Client: The target is a DUF6883 domain-containing protein from Cyanophyceae: MKLSTDVIIPDAKINQYLLLYREQDDKSKFLAQGGFTQDNSEQLKQAILELIQTEEAIEDSSNQYGIFYRVEGNLKGINRNLAVVTIWLERAIDKKIQFITLKPKKEKKS

The starting nanobody is: DVQLVESGGGLVQPGGSLRLSCAASGFTFSNYAMGWFRQAPGKEREFIGAINGSGSSTFYAISEKGRFTISRDNSKNTLYLQMNSLRPEDTAVYYCAKGPESFPTVEYDADYWGQGTLVTVSS

This is the structural model for those sequences.
């Protein structure tokens, strides 16, 4: 099943979480490899939307707050693609789907 | 500066109980969901459970549900993990984690972590 693109991606999650440098669990250096910075944050949002249009959503877990989905695939960057896992919450209260996080997809060693 | 400091770890016999604390500073504690994780030797970090900002709602992800209880005291800026009926497989470093908002999504999007406290369950 694919998620609808009628989803909530909070601007603060993009600019103040994903693209902001952090001492621990930093995502900004990974995303910069695809050309994403705070100066072009809308392009990251659009790439995330394109990812969920293209790839299947898999239920990862559920609790009293809703259903968490994972969508894995290639995030189309400005000059290269990034292999990612995105996490989404279908909220139990209103059934709206909200972006939670993005992380690099771990690869098997070859 | 956000700081999370776990305490209360130590050596305990199987079947025993232990209460872990996490002292938080550098942010408005009640505005943020908090969670507990653990990492056993040679294993990936494992989510234990989370609590929302007000402390009104908790949930637990591990199969030992019912043995562990998460609580918080927002007047003391402290998160707690009560562990009962401990087993040798509970031996791990236990970590406190802060979420970026009051809704308890910390399993997926924790933004700050403590240094951890070691719990050893052994006879």
């Amino acid at each position: 099943m694919k998620l609808s693109t009628d989803v909530i991606i909070p601007d603060a999650k993009i600019n103040q979480y994903l693209l902001l440098y952090r001492e621990q669990d930093d995502k900004s250096k990974f995303l910069a490899q695809g050309g994403f910075t705070q100066d072009n944050s809308e392009q990251l949002k659009q790439a995330i939307l394109e990812l969920i249009q293209t790839e299947e959503a898999i239920e990862d877990s559920s609790n009293q707050y809703g259903i968490f989905y994972r969508v894995e695939g290639n995030l189309k960057g400005i000059n290269r693609n990034l292999a990612v896992v995105t996490i989404w919450l279908e909220r139990a209260i209103d059934k709206k789907i909200q972006f939670i996080t993005l992380k690099p997809k771990k690869e098997k060693k070859s | 500066d956000v700081q999370l400091v776990e305490s209360g770890g130590g050596l305990v016999q199987p079947g025993g109980s232990l209460r872990l604390s996490c002292a938080a500073s550098g942010f408005t504690f009640s505005n943020y969901a908090m969670g507990w994780f653990r990492q056993a030797p040679g294993k990936e970090r494992e989510f234990i459970g989370a609590i929302n900002g007000s402390g009104s709602s908790t949930f637990y992800a591990i199969s030992e549900k019912g043995r562990f209880t998460i609580s918080r005291d927002n007047s003391k800026n402290t998160l707690y993990l009560q562990m009962n009926s401990l087993r040798p497989e509970d031996t791990a470093v236990y970590y406190c984690a802060k979420g970026p908002e009051s809704f308890p999504t910390v399993e997926y999007d924790a933004d700050y972590w403590g240094q951890g406290t070691l719990v050893t369950v052994s006879s």

Consultant: All structures and binding changes here are computed predictions, not laboratory observations.

Client: How does the nanobody fare with S57->G + D109->G?

Consultant: Computed binding goes down. Binder S57 hydrogen-bonds to target Q64 and Y65, while D109 forms a salt bridge with target K13 and rests against I100. Glycine has no side chain to offer, which may explain why this candidate has no reliable placement. The starting design remains the baseline.

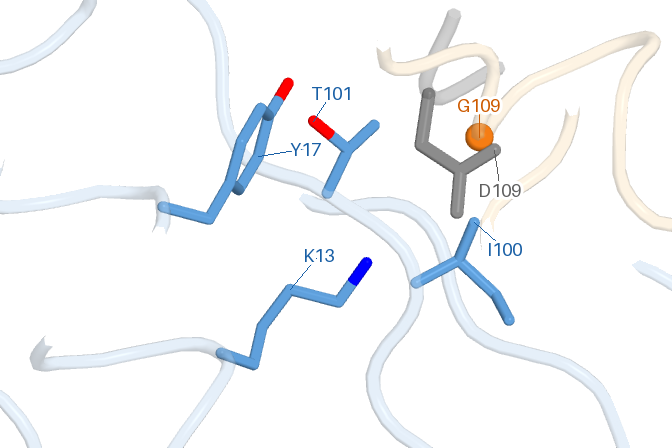
D109->G near target K13, Y17 and I100, with the old side chain gray, the new residue orange and target residues blue. Here and below, any dashes link polar atoms that lie close in one sampled model; only those that persist from model to model count as bonds in the text.

Client: What about P104->Y + D109->H + Y112->E?

Consultant: It is predicted to bind far worse. In the baseline's CDR3 loop, P104 lies against target Y65 and Y112 grazes target R22. The new contacts are uncertain, but histidine, being mostly neutral, is probably a poor substitute for aspartate opposite target K13.

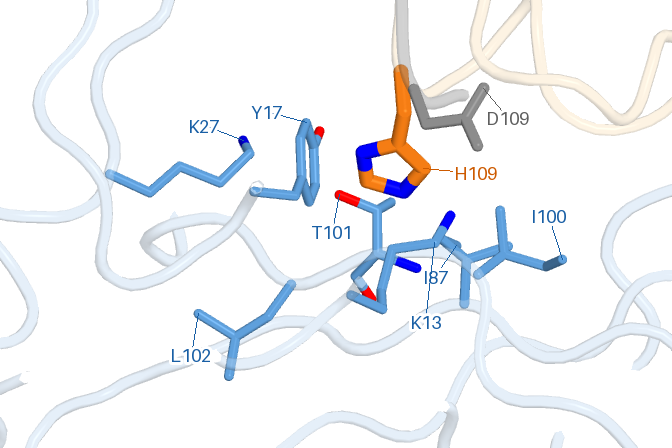
D109->H overlaid on the baseline's pose, near target K13, Y17 and I100.

Client: And F59->R + D111->S + Y112->A?

Consultant: Computed binding drops sharply, and no dependable pose emerges. Binder F59 sits against target N63 and Y65, while D111 and Y112 skim target R22. Arginine may suit the first patch less well than a ring, and the smaller replacements may offer R22 little.

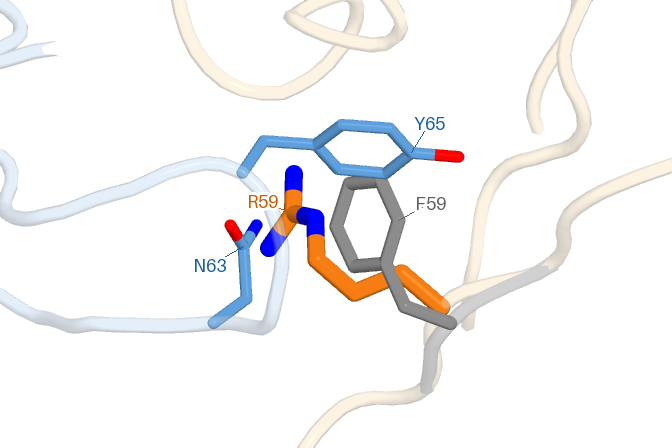
F59->R overlaid on the baseline's pose, beside target N63 and Y65.

Client: What does F103->L + D109->Y do?

Consultant: It is predicted to impair binding. Binder F103 leans on target Y65 and L89, and the candidate's placement is too uncertain to say whether leucine does too. Tyrosine at 109 cannot form the salt bridge to target K13, a plausible cost.

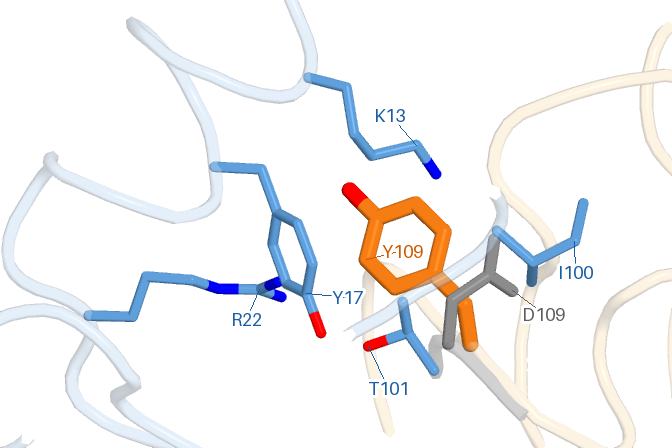
D109->Y near target K13, Y17, R22 and I100.

Client: How about F59->W + P104->L?

Consultant: That is computed to be strongly unfavorable. Both original residues contact target Y65, from CDR2 and CDR3 respectively. A bulkier ring and the loss of proline's rigidity might spoil that fit, though there is no trustworthy pose to check.

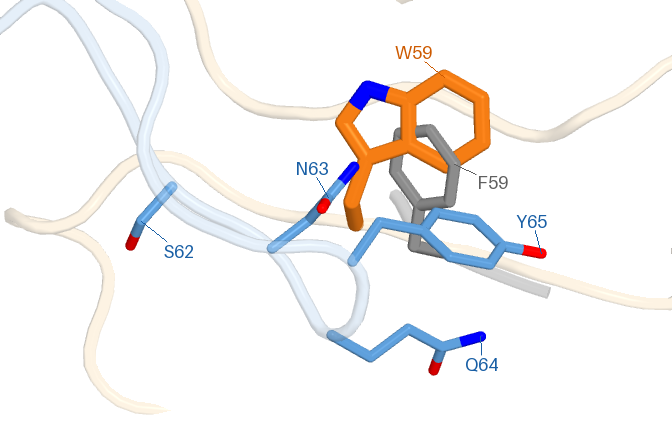
F59->W beside target N63, Q64 and Y65.

Client: And F103->M + E107->R?

Consultant: Computed binding goes up, making this the baseline. Flexible, hydrophobic methionine preserves the contacts with target Y65 and L89. Binder E107 has no stable partner, whereas R107 brushes target S61, and framework W113 gains a backbone hydrogen bond to target Q24. Reversing the charge near target D60 may help, but neither mutation is tested alone.

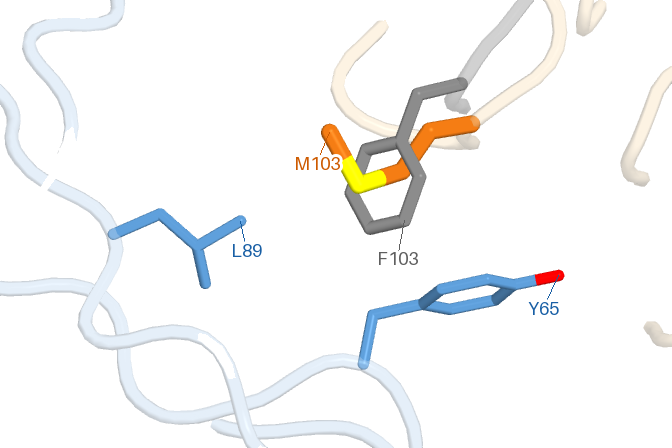
F103->M beside target Y65 and L89.

Client: What happens with S102->D + D111->N?

Consultant: Predicted binding probably goes down, so the baseline stays. Binder position 102 has no lasting contact either way, and N111 retains D111's backbone hydrogen bond to target R22. Any cost may be indirect: binder M103 loses its packing against target L89, and W113 its backbone bond to target Q24.

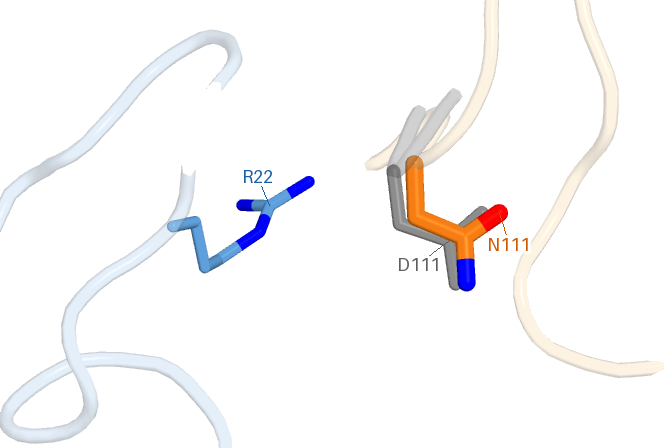
D111->N beside target R22.

Client: And F59->Y + E101->D + S102->D?

Consultant: This candidate is predicted to bind better and becomes the baseline. Binder Y59 meets target N63 as phenylalanine does, position 101 trades a faint contact with target Q98 for one with K13, and 102 remains unengaged. Binder D111 swaps its backbone bond to target R22 for a salt bridge, which may outweigh M103's lost packing against target L89.

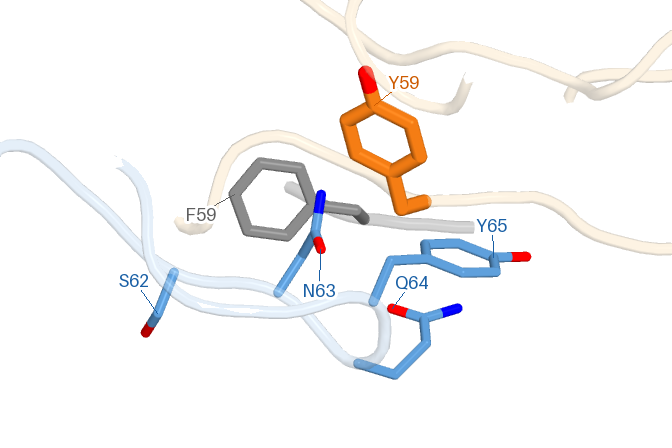
F59->Y beside target N63, Q64 and Y65.

Client: What about Y59->R + D111->L?

Consultant: It is predicted to diminish binding greatly. The mutations remove the ring against target N63 and the charge paired with target R22. Either loss could matter, and the replacements cannot be placed with confidence.

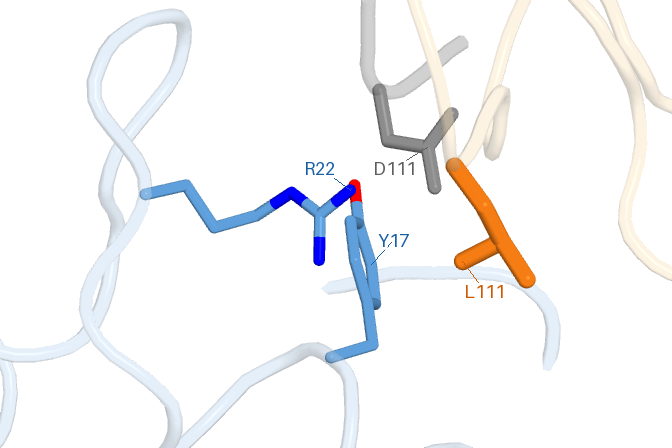
D111->L near target Y17 and R22.

Client: How does T58->N + M103->I fare?

Consultant: Computed binding goes down. Binder T58's backbone hydrogen bond to target Q64 fades to a marginal contact, perhaps because CDR2 shifts. Binder I103 settles against target Y65, whereas methionine skims target L89 and Q98, but that apparently does not compensate.

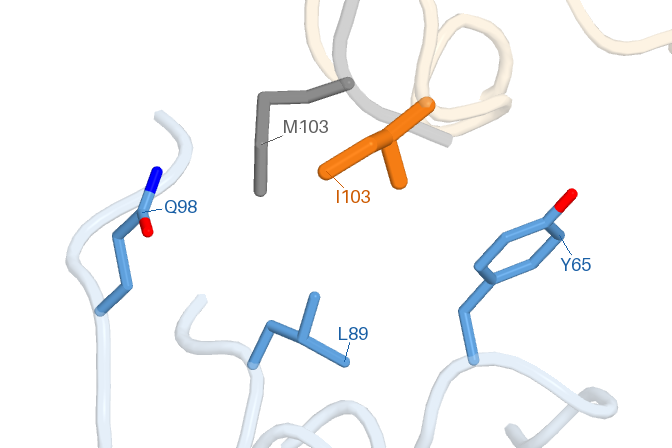
M103->I among target Y65, L89 and Q98.

Client: And Y59->F + M103->D?

Consultant: The pair is computed to be unfavorable. The ring at binder 59 moves from target N63 to Y65, and D103 replaces methionine's light contacts with a hydrogen bond to target Q98. Putting a charge near hydrophobic target L89 may cost more than that bond returns.

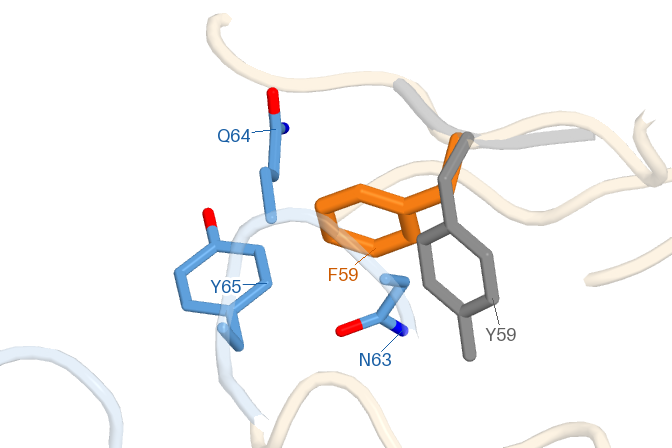
Y59->F beside target N63, Q64 and Y65.

Client: What of N31->T + Y59->F + D102->S?

Consultant: It is predicted to bind worse. Binder positions 31, in CDR1, and 102 lack consistent contacts before and after, and F59 still meets target N63. Elsewhere, binder D111 loses its packing and salt bridge with target R22, and W113 its backbone bond to target Q24. The mutated residues' own contacts don't explain those losses.

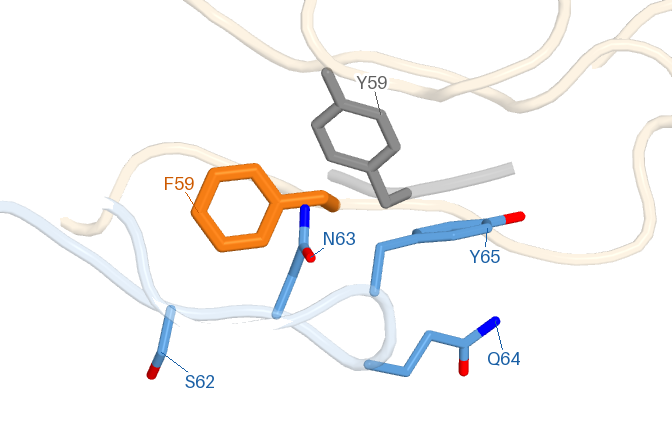
Y59->F near target S62, N63, Q64 and Y65.

Client: And D101->Q + Y108->I?

Consultant: Computed binding falls steeply, leaving no reliable pose. Binder D101 only grazes target K13, but Y108 hydrogen-bonds to target D60 and S61 and nestles against D60, F68 and I87. Isoleucine has neither ring nor hydroxyl, making it the likelier cause.

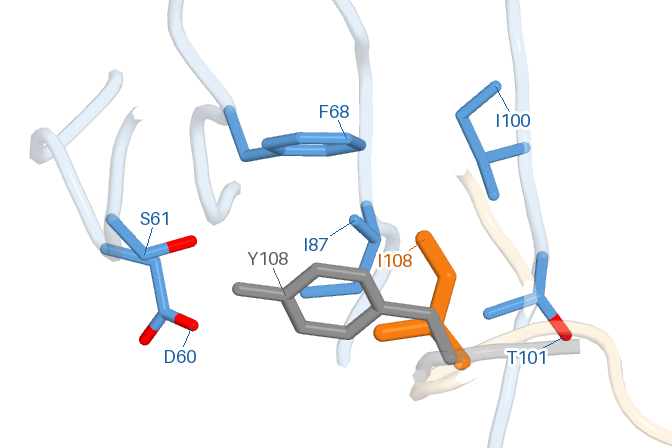
Y108->I overlaid on the baseline's pose, among target D60, S61, F68 and I87.

Client: What does P104->Y + D109->V + Y112->Q do?

Consultant: It is predicted to impair binding severely. The candidate gives up the proline against target Y65, the salt bridge to target K13, and a ring lightly touching target R22 and Q24. Its own contacts are unresolved, but the result again suggests that binder 109 needs its negative charge.

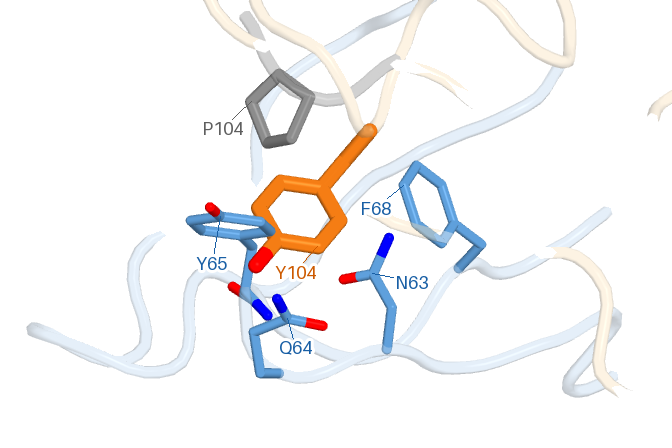
P104->Y overlaid on the baseline's pose, near target N63, Y65 and F68.

Client: How about P100->N + M103->D?

Consultant: Computed binding goes far down. Binder N100 keeps proline's contact with target Y17 and adds a hydrogen bond to target K13. Binder D103 bonds to target Q98, and D101 gains a salt bridge with K13. These gains don't explain the result; a looser loop, or stripping water from polar groups, might.

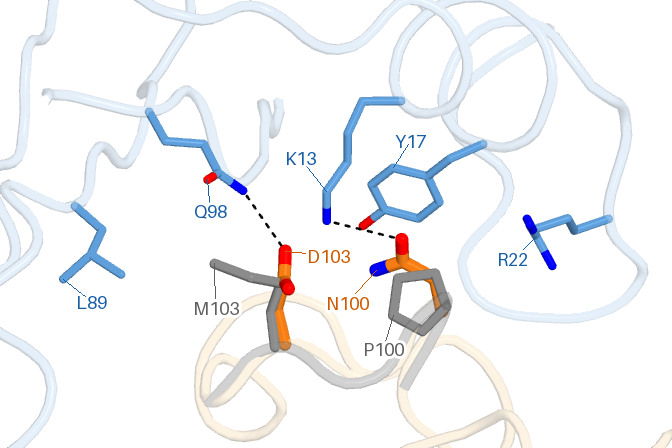
P100->N + M103->D near target K13, Y17, L89 and Q98.

Client: And T105->S + D111->N?

Consultant: This is predicted to boost binding and becomes the baseline. Binder S105 keeps threonine's contacts with target F68 and I100. N111 gives up the salt bridge but lies against target Y17 as well as R22, while binder M103 and Y112 settle onto target Q98 and R22, respectively. Closer packing may be the benefit, though D111->N also appears in an earlier probable loss, so context seems to matter.

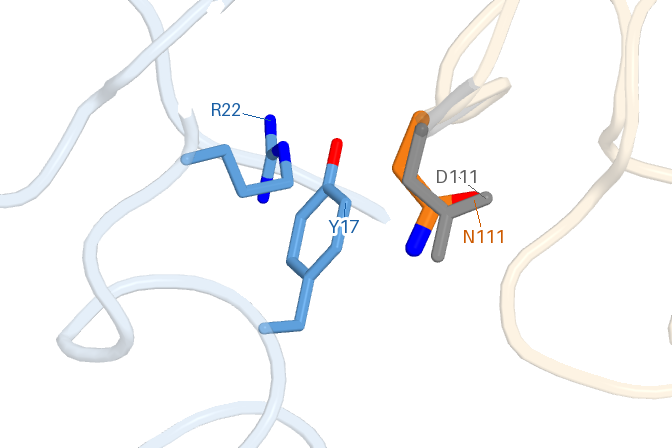
D111->N beside target Y17 and R22.

Client: Which design comes out best overall?

Consultant: That candidate, which is predicted to bind far better than the start. It carries F59->Y + E101->D + S102->D + F103->M + T105->S + E107->R + D111->N.

Its sequence is: DVQLVESGGGLVQPGGSLRLSCAASGFTFSNYAMGWFRQAPGKEREFIGAINGSGSSTYYAISEKGRFTISRDNSKNTLYLQMNSLRPEDTAVYYCAKGPDDMPSVRYDANYWGQGTLVTVSS

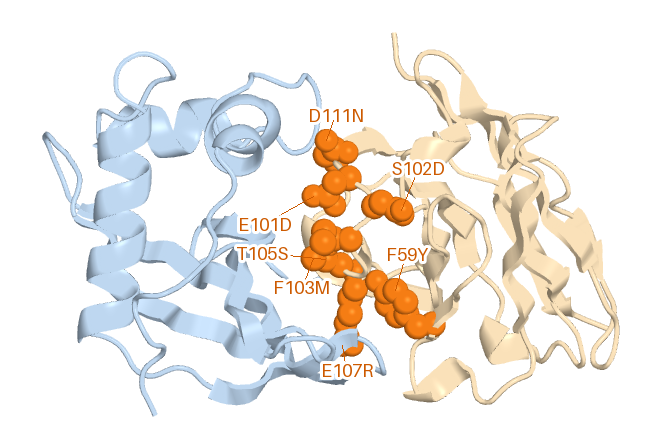
The final complex, with the target pale blue, the binder pale orange and side chains that differ from the start as orange spheres.

Client: What does this target want from a binder?

Consultant: The predictions favor an interface led by CDR3, though every candidate combines mutations, so individual roles are inferred. They favor aspartate at binder 109 for target K13, and tyrosine at 108 to span polar D60 and S61 and hydrophobic F68 and I87 on the target. Binder prolines at 100 and 104 suit target Y17 and Y65, respectively, and binder Y112 suits target R22.

They also favor methionine at binder 103, a small side chain at 105, and asparagine or aspartate at 111. Outside CDR3, they keep tyrosine at 59 and hydrogen bonds from binder S57, T58 and W113 to target Y65, Q64 and D25, respectively.

Computed binding suffers in candidates with arginine or tryptophan at 59, aspartate at 103, or replacements at 100, 104, 108, 109 or 112. Extra polar contacts alone do not ensure a predicted gain.